The target, an Imm8 family immunity protein from the Telluria group, offers a chemically mixed site. Its strands and loops put aliphatic and aromatic side chains next to hydroxyls and carboxylates, so a binder has to cover the greasy groups without leaving the polar ones short of partners. The binder here is a nanobody, numbered sequentially along its chain.

Target: MKAELKSLDLSSSTAFEDYRPENALNFGIYVTATIGPLCETCGDLFQILVCSRIWFNHRTADGLLLDCRRFEFDGPYSYSTVVQKIKDFVADCEGGSWDELAKQLSIKTHWEFESYRM

Starting nanobody: QVKLEESGGGSVQAGGSLRLSCAASGHTFIAYAMGWFRQVPGKEREGVARIFLPNGRTWYADSVRDRFTISQDNAKNTVYLQMNSLKLEDTAIYYCTLTILRPDDSGRFEFVWGQGTQVTVSS

Here is the predicted structure of the unmutated complex.
Amino acid sequence: MKAELKSLDLSSSTAFEDYRPENALNFGIYVTATIGPLCETCGDLFQILVCSRIWFNHRTADGLLLDCRRFEFDGPYSYSTVVQKIKDFVADCEGGSWDELAKQLSIKTHWEFESYRM
Amino acid sequence: QVKLEESGGGSVQAGGSLRLSCAASGHTFIAYAMGWFRQVPGKEREGVARIFLPNGRTWYADSVRDRFTISQDNAKNTVYLQMNSLKLEDTAIYYCTLTILRPDDSGRFEFVWGQGTQVTVSS
């Protein structure tokens, strides 16, 4: 089973491709990805931290952040670079079930069901 | 404490229509998605329809696409599922769902289920 990135959205009505940080070298933003099995229309929500190294180092300076999952960048913010890195990560995930795939995706993202038990 | 109030279920003959409602209430929260999952006895819950609330993007299970429509009322934190051309296989318990962002800075979601609404389609 392979995963497919279905969409990337912000928490507002603004399209992700229109997002522009105030400082292209010091940015941090959460992006919501819809990711599901290849050839299916539905997907689950995954929260993705997209940030520069400087932004992340500042955020963790107090030692209060326990979760380090992120997509980290050294150069200036680029929408196309961010999208391509996320797509490449999703394409590298493979498993025997959706739950196995979602756990692999959770290495760098926050799956909406990661703490849920039925 | 976030709560989901569901309504609109019931019995209908095949080919008929029903409309489900779900209203979210409680303390201040950032809602990301609402929708419905359904459960047929002896099977796992499956996604039916969901709407991403910030921009209104929707998606549907293939089995219901073109027959079901999800919509939102932003003023009331309420979503509706219009179910048309109902089939016997649509018989299930329909659970409203809400995905919220935790108010902390962790990037984590919380997922809330409704109590469930029985939908029964007969021939």
């Amino acid at each position: 089973m392979k995963a497919e990135l279905k969409s990337l959205d912000l928490s507002s009505s603004t399209a992700f491709e229109d997002y522009r940080p105030e400082n292209a070298l010091n940015f941090g933003i959460y992006v919501t990805a819809t990711i599901g099995p290849l050839c299916e229309t539905c997907g689950d929500l995954f929260q993705i931290l997209v940030c520069s190294r400087i932004w992340f180092n500042h955020r963790t300076a107090d030692g209060l952040l326990l979760d380090c999952r992120r997509f980290e960048f050294d150069g200036p913010y680029s929408y196309s670079t961010v999208v391509q890195k996320i797509k490449d990560f999703v394409a590298d995930c493979e498993g025997g079930s959706w739950d196995e795939l979602a756990k692999q995706l959770s290495i760098k993202t926050h799956w909406e069901f990661e703490s849920y038990r039925m | 404490q976030v709560k989901l109030e569901e309504s609109g279920g019931g019995s209908v003959q095949a080919g008929g229509s029903l409309r489900l409602s779900c209203a979210a209430s409680g303390h201040t929260f950032i809602a990301y998605a609402m929708g419905w999952f359904r459960q047929v006895p002896g099977k796992e819950r499956e996604g039916v329809a969901r709407i991403f609330l910030p921009n209104g993007r929707t998606w549907y299970a293939d089995s219901v696409r073109d027959r079901f429509t999800i919509s939102q009322d932003n003023a009331k934190n309420t979503v509706y599922l219009q179910m048309n051309s109902l089939k016997l296989e649509d018989t299930a318990i329909y659970y409203c769902t809400l995905t919220i962002l935790r108010p902390d800075d962790s990037g984590r979601f919380e997922f809330v289920w409704g109590q469930g609404t029985q939908v029964t389609v007969s021939s």

All structures and binding changes below are a computational model's predictions, not observations. Each round makes substitutions in the incumbent, the best design so far.

## Round 1

The substitutions are Y32W, F52Y, W59Y and R108Y. Binder Tyr32, Phe52 and Trp59 pack on target Ser11, Thr32, Asp9 and Cys42 between them. Binder Arg108 forms salt bridges to target Asp67 and Glu114.

With these in place, the binder is predicted to underperform the incumbent by a wide margin. The model cannot place it with confidence, so there are no new contacts to interpret.

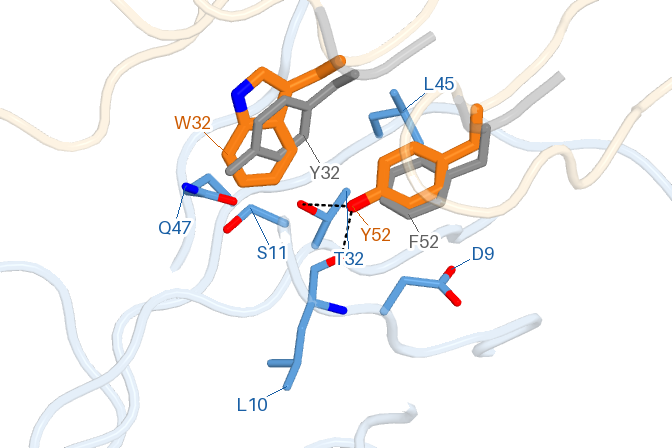
F52Y and Y32W near target Asp9, Ser11 and Thr32, with old side chains gray, new ones orange and target residues blue. Each close-up shows one of several predicted models, with close polar atoms joined by dashes; the text follows the consensus of the predictions, so the two can differ.

## Round 2

P103F, D105G and G107I all fall in CDR3. Binder Pro103 has no stable contact, Asp105 pairs with target Arg59, and Gly107 grazes target Tyr30, Gln47 and His110.

The interface is likely worse than the incumbent's. Binder Phe103 reaches target Tyr30, and Ile107 packs on all three residues the glycine grazed. The lost salt bridge may outweigh that packing.

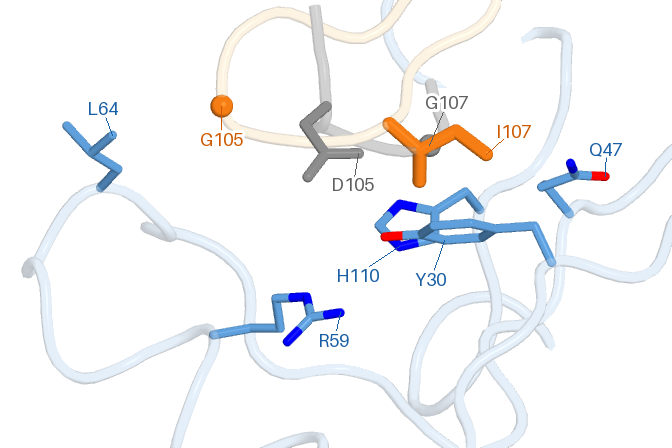
G107I and D105G with target Tyr30, Gln47, Arg59 and His110.

## Round 3

Y32I in CDR1 accompanies P103F. Binder Tyr32 rests on target Ser11 and Thr32, while Pro103 holds nothing.

The predicted consequence is strengthened binding, and both substitutions enter the incumbent. Binder Ile32 only brushes target Ser11 and Leu45, and Phe103 finds no lasting partner, but Phe109 now reaches target Thr32. Removing the tyrosine ring may let neighbors settle, though the contacts explain little.

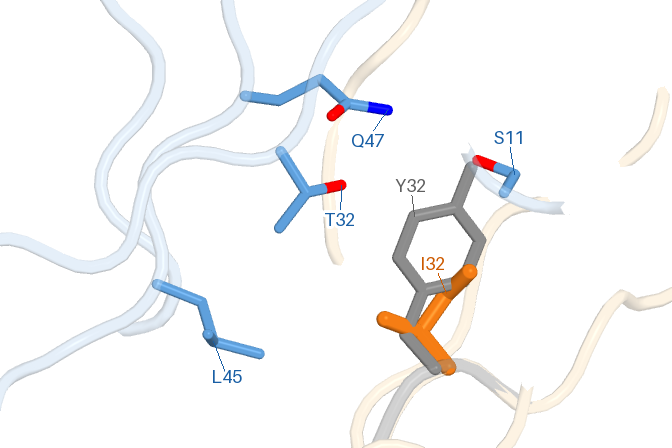
Y32I beside target Ser11, Thr32 and Leu45.

## Round 4

T99I and G107I add aliphatic bulk to CDR3. Binder Thr99 packs on target Leu45 and hydrogen-bonds to Glu112; Gly107 lies loosely by target Tyr30, Gln47 and His110.

The pair is predicted to be affinity-reducing. Binder Ile99 packs on target Leu45 and Gln47 but cannot keep the hydrogen bond. The pose shifts, Ile107 makes only glancing contact, and binder Phe109 leaves target Thr32 and Leu45, which may account for the decline.

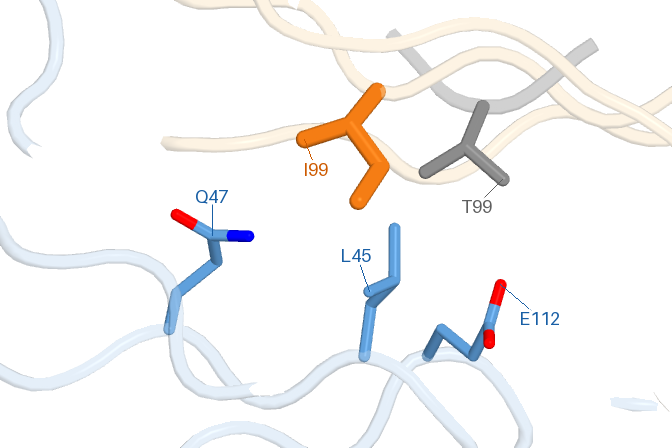
T99I among target Leu45, Gln47 and Glu112.

## Round 5

I30G is combined with D105G and G107I. Binder Ile30 has no regular contact, the Asp105 backbone hydrogen-bonds to target Tyr30 and Arg59, and Gly107 still skims the surface.

There is reason to expect stronger binding, and all three are carried forward. Binder Gly105 forms a backbone-to-backbone hydrogen bond with target Leu66. Ile107 packs on target Tyr30, Gln47 and His110, and its backbone bonds to His110. Binder Phe103 gains target Leu65, while Gly30 touches nothing.

CDR3 seems to have found a better seat. The same two CDR3 substitutions were part of the losing design in round 2, so their value appears to depend on the CDR1 changes at 30 and 32.

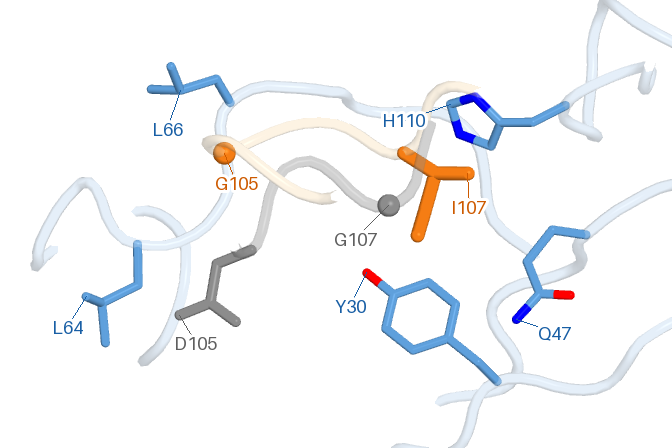
D105G and G107I with target Tyr30, Gln47, Leu66 and His110, the old binder laid onto the new pose.

## Round 6

This round makes F52L, S106G, R108Y and F111H. Binder Phe52 covers target Asp9, Leu10 and Thr32, and Phe111 lies on target Phe113 and Tyr116. Binder Ser106 brushes target Leu66 and Asp67, and Arg108 is by now unengaged.

Predicted affinity is essentially unchanged, and the incumbent stays. Binder Leu52 packs on target Asp9 and Leu45, and His111 bonds to the backbone of target Glu112. Binder Thr99 loses its hold on that glutamate, so gains and losses may cancel.

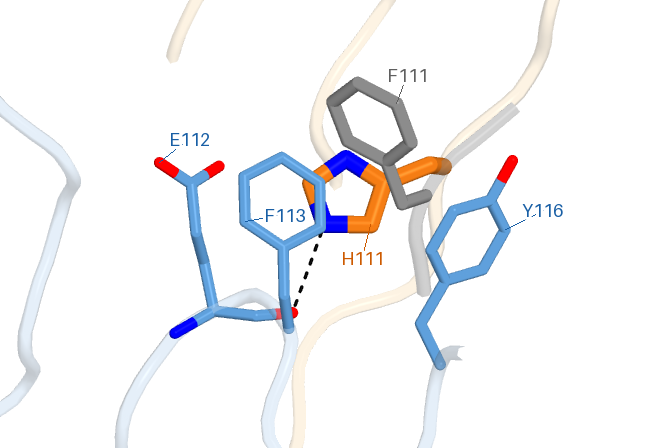
F111H with target Glu112, Phe113 and Tyr116.

## Round 7

F52L and F111H return, with P54G and I107M. The two phenylalanines sit as before. Binder Pro54 packs on target Ser11 and Ser12, and Ile107 on target Tyr30, Gln47 and His110.

With these in place, the binder is predicted to outperform the incumbent, and it takes over with all four. Binder Met107 keeps the isoleucine's contacts, Leu52 again reaches target Leu45, and Gly54 barely meets the serines. His111 hydrogen-bonds to target Glu112 and Tyr116 while packing on Phe113.

An imidazole plausibly suits this patch because it offers both a flat face and polar nitrogens. It was also present in the neutral round 6, however, so the credit belongs to the set.

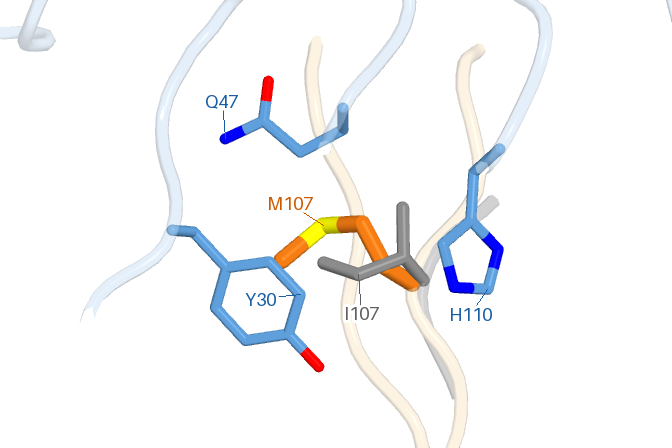
I107M against target Tyr30, Gln47 and His110.

## Round 8

G54P restores the CDR2 proline, and M107V shortens a CDR3 side chain. Binder Gly54 skims target Ser11 to Ser13, and Met107 occupies the Tyr30, Gln47 and His110 patch of the target.

The interface is likely about equal to the incumbent's, which is retained. Binder Pro54 regains its serine packing, and Val107 keeps the methionine's contacts, backbone bond included. Position 107 appears to accept nonpolar side chains of several shapes.

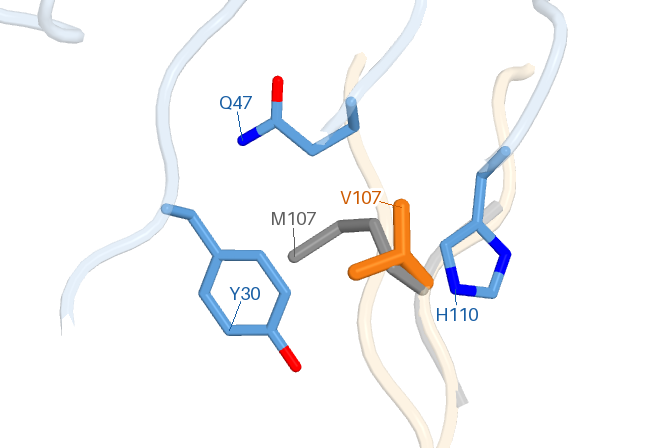
M107V against target Tyr30, Gln47 and His110.

## Round 9

The substitutions are A31G, T99I, S106D and R108Y. Binder Ala31 and Arg108 have no stable partners, Thr99 grazes target Leu45 and Glu112, and Ser106 hydrogen-bonds to target Asp67.

The modelled consequence is weakened binding. Binder Ile99 packs on target Leu45, and Asp106 bonds to the backbone of target Asp67 but brings two negative charges together. That repulsion may contribute, as may the loss of binder His111's bond to target Tyr116.

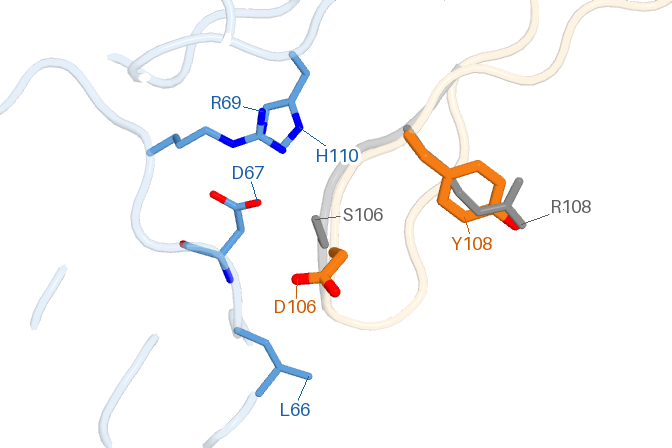
S106D and R108Y near target Leu66, Asp67, Arg69 and His110.

## Round 10

I32F, L52V and F103I alter one residue in each CDR. Binder Ile32 lightly touches target Thr32 and Leu45, Leu52 packs on target Asp9 and Leu45, and Phe103 on target Leu65.

The set is predicted to be strongly affinity-reducing. Binder Phe32 packs more extensively, but Val52 hardly reaches target Asp9, and Ile103 moves to target Tyr30. Binder Met107 and Ser106 lose their hydrogen bonds. Renewed bulk at 32 could be unseating CDR3, which would fit round 3, but it is not tested alone.

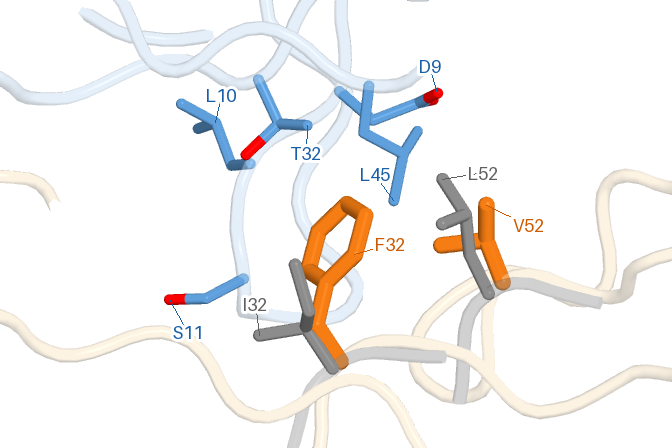
I32F and L52V with target Asp9, Ser11, Thr32 and Leu45.

## Round 11

A33E and W59E introduce two carboxylates. Binder Ala33 grazes target Leu45, and Trp59 packs on target Thr34 and Cys42.

There is reason to expect weaker binding. Binder Glu33 puts a charged side chain against target Leu45, and Glu59 scarcely touches the surface the indole covered. Binder Tyr60 also loses its backbone bond to target Thr41. New hydrogen bonds from binder Arg50 and Arg57 apparently do not compensate.

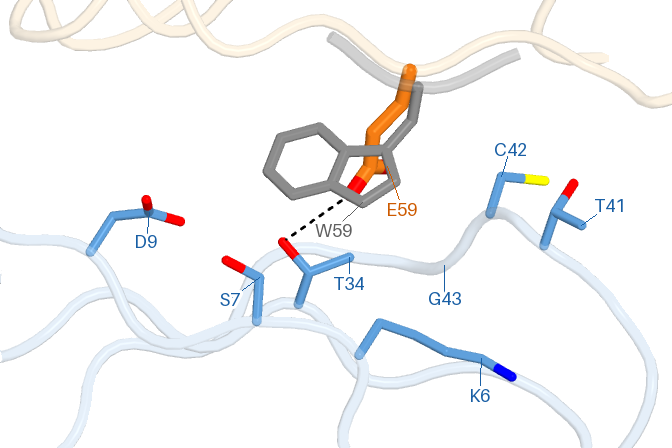
W59E near target Thr34, Thr41, Cys42 and Gly43.

## Round 12

G105F is paired with M107S. Binder Gly105 bonds backbone to backbone with target Leu66, and Met107 packs on target Tyr30, Gln47 and His110.

Predicted affinity is sharply reduced. Binder Phe105 keeps the backbone bond and adds packing on target Gly63, Leu64 and Leu66. However, Ser107 largely vacates its patch, and binder Phe103 and Ser106 lose target Leu65 and Asp67. Lost packing at 107 and crowding at 105 are both plausible causes.

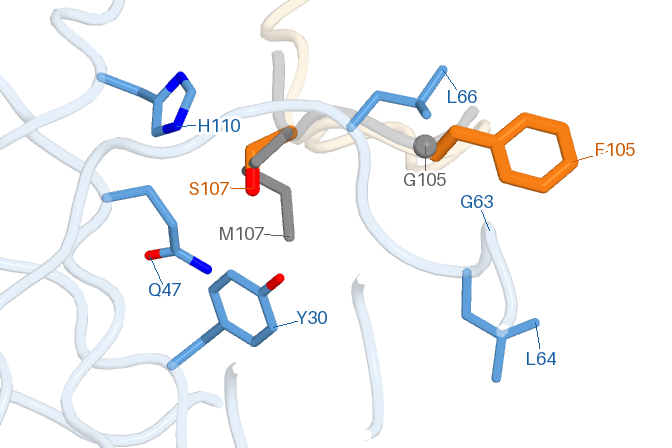
G105F and M107S with target Tyr30, Gln47, Leu64, Leu66 and His110.

## Round 13

R50N joins G105Y and M107H. Binder Arg50 packs on target Leu45 and forms a salt bridge to Glu112; Gly105 and Met107 both anchor CDR3 through backbone bonds.

With these in place, the binder is predicted to fall far short of the incumbent. Binder Asn50 loses contact, Tyr105 packs on target Leu64 and Leu66, and His107 engages only target Tyr30. The salt bridge and both backbone bonds are gone, and any of these losses could matter.

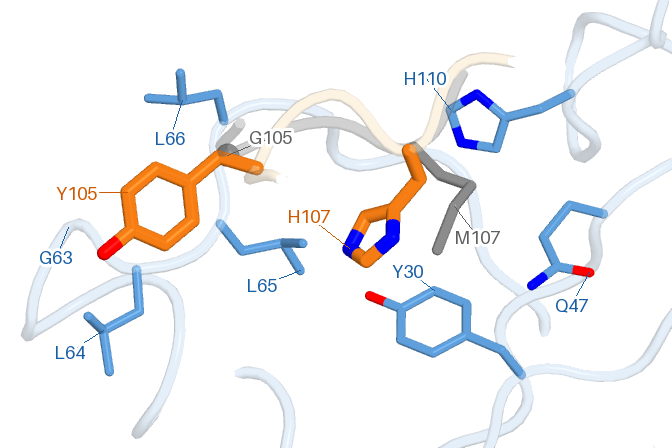
G105Y and M107H with target Tyr30, Leu64, Leu66 and His110.

## Round 14

The substitutions are D104I, M107S and F109K. Binder Asp104 brushes target Leu66, and Met107 fills its usual patch. Binder Phe109 spans target Leu45 to Gln47 and His110 to Glu112.

The interface is likely far worse than the incumbent's. Binder Ile104 finds target Tyr30, Ser107 disengages, and Lys109 pairs with target Glu114 while lying near the positive Arg69. A salt bridge seems a poor exchange for the broad packing of two nonpolar side chains.

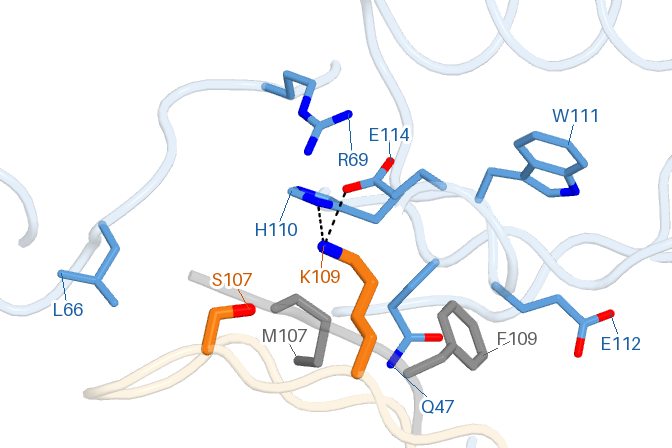
F109K and M107S near target Gln47, Arg69, His110 and Glu114.

## Round 15

G54S and N55S come with T99I and G105F. Binder Gly54 and Thr99 make only light contacts, Asn55 hydrogen-bonds to target Asp9, and Gly105 to target Leu66.

The predicted consequence is much weaker binding. Binder Ser54 bonds to the backbone of target Ser11, Ser55 keeps the Asp9 bond, and Ile99 and Phe105 both add packing. Binder His111 loses target Tyr116, and Phe37 loses target Phe113. The new contacts do not explain so large a drop, though Ile99 and Phe105 have each appeared only in losing designs.

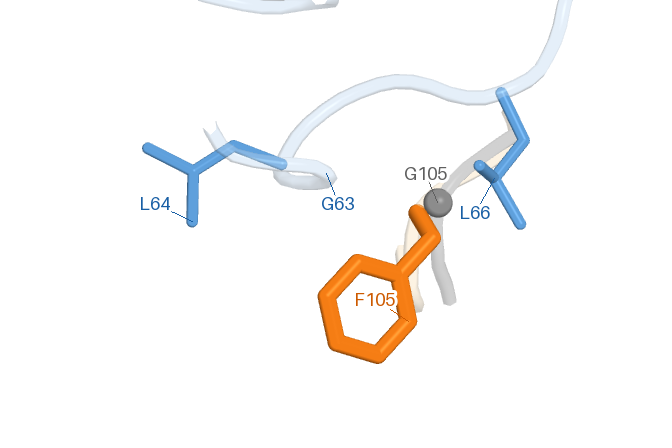
G105F beside target Gly63, Leu64 and Leu66.

## Round 16

This round makes A33M, R57K, F103Y and G105R. Binder Ala33 grazes target Leu45, and Arg57 packs on target Ser7 and pairs with Asp9. Binder Phe103 and Gly105 hold target Leu65 and Leu66.

The set is computed to be strongly affinity-reducing. Binder Lys57 keeps the salt bridge, and Met33 packs on target Leu45 as Leu52 loses it. Tyr103 moves to target Tyr30, Arg105 lies on target Leu64 and Leu66, and Ser106 releases target Asp67. Added bulk may be displacing useful neighbors.

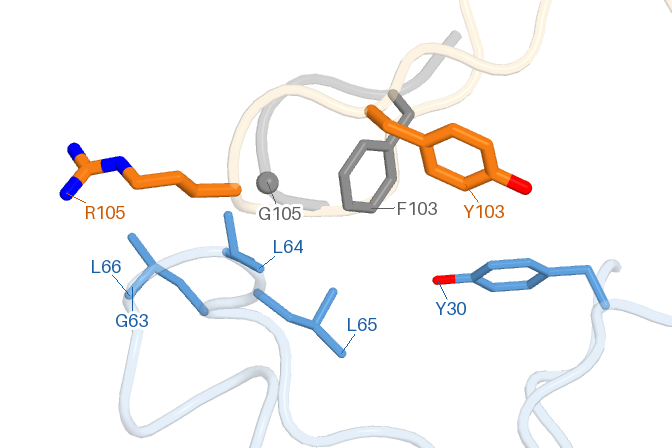
G105R and F103Y with target Tyr30, Leu64, Leu65 and Leu66.

## Round 17

The substitutions are A33G, G54M, N55D and F103H. Binder Ala33 and Gly54 touch lightly, Asn55 bonds to target Asp9, and Phe103 packs on target Leu65.

There is reason to expect far weaker binding. None of the new residues holds a contact, and binder Leu52 and Arg57 stop packing on target Asp9. Turning that aspartate's hydrogen-bond partner into a like charge may push CDR2 away.

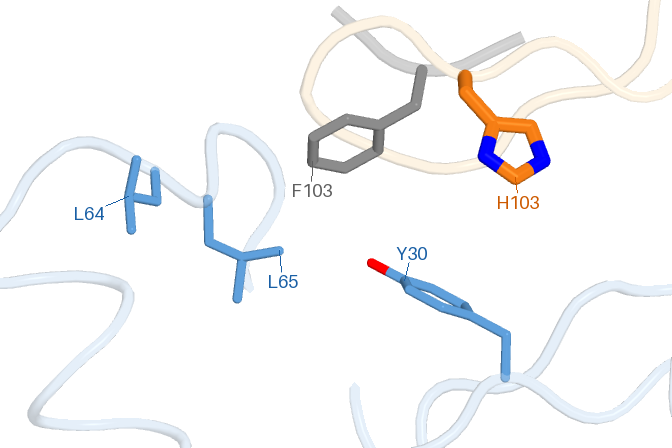
F103H near target Tyr30, Leu64 and Leu65.

## What the predictions favor

The best design is the incumbent from round 7, carrying I30G, Y32I, F52L, P54G, P103F, D105G, G107M and F111H relative to the start. It is predicted to bind far better than the starting nanobody, with a confidently modelled interface.

Final nanobody: QVKLEESGGGSVQAGGSLRLSCAASGHTFGAIAMGWFRQVPGKEREGVARILLGNGRTWYADSVRDRFTISQDNAKNTVYLQMNSLKLEDTAIYYCTLTILRFDGSMRFEHVWGQGTQVTVSS

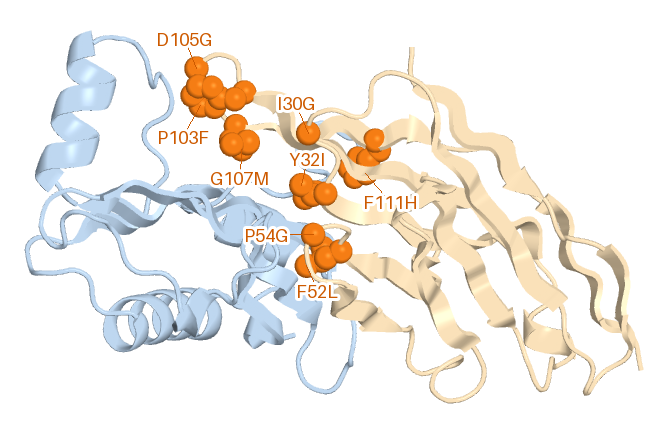
The whole final complex, with the target pale blue, the binder pale orange and side chains that differ from the start as orange spheres.

The substitutions were always tried in groups, so preferences at single positions are inferences. In CDR3, the predictions favor phenylalanine at 109 across the target's Leu45 to Gln47 strand, and methionine, valine or isoleucine at 107 against target Tyr30, Gln47 and His110. Phenylalanine at 103, glycine at 105 and serine at 106 follow the target's Leu65 to Asp67 loop. Histidine at 111 fits the polar and aromatic patch of target Glu112, Phe113 and Tyr116.

Elsewhere they favor keeping binder Arg50 opposite target Glu112, and Asn55 and Arg57 opposite target Asp9. Leucine at 52 and tryptophan at 59 supply packing, isoleucine is preferred to an aromatic ring at 32, and binder Tyr60 and Asp62 hold target Thr41.

They disfavor carboxylates facing target Asp9 or Asp67, polar replacements at 107 and 109, isoleucine at 99, and large side chains at 105. Extra packing often accompanies worse predicted binding here, so a new contact deserves trust only when the surrounding hydrogen bonds and packing survive it.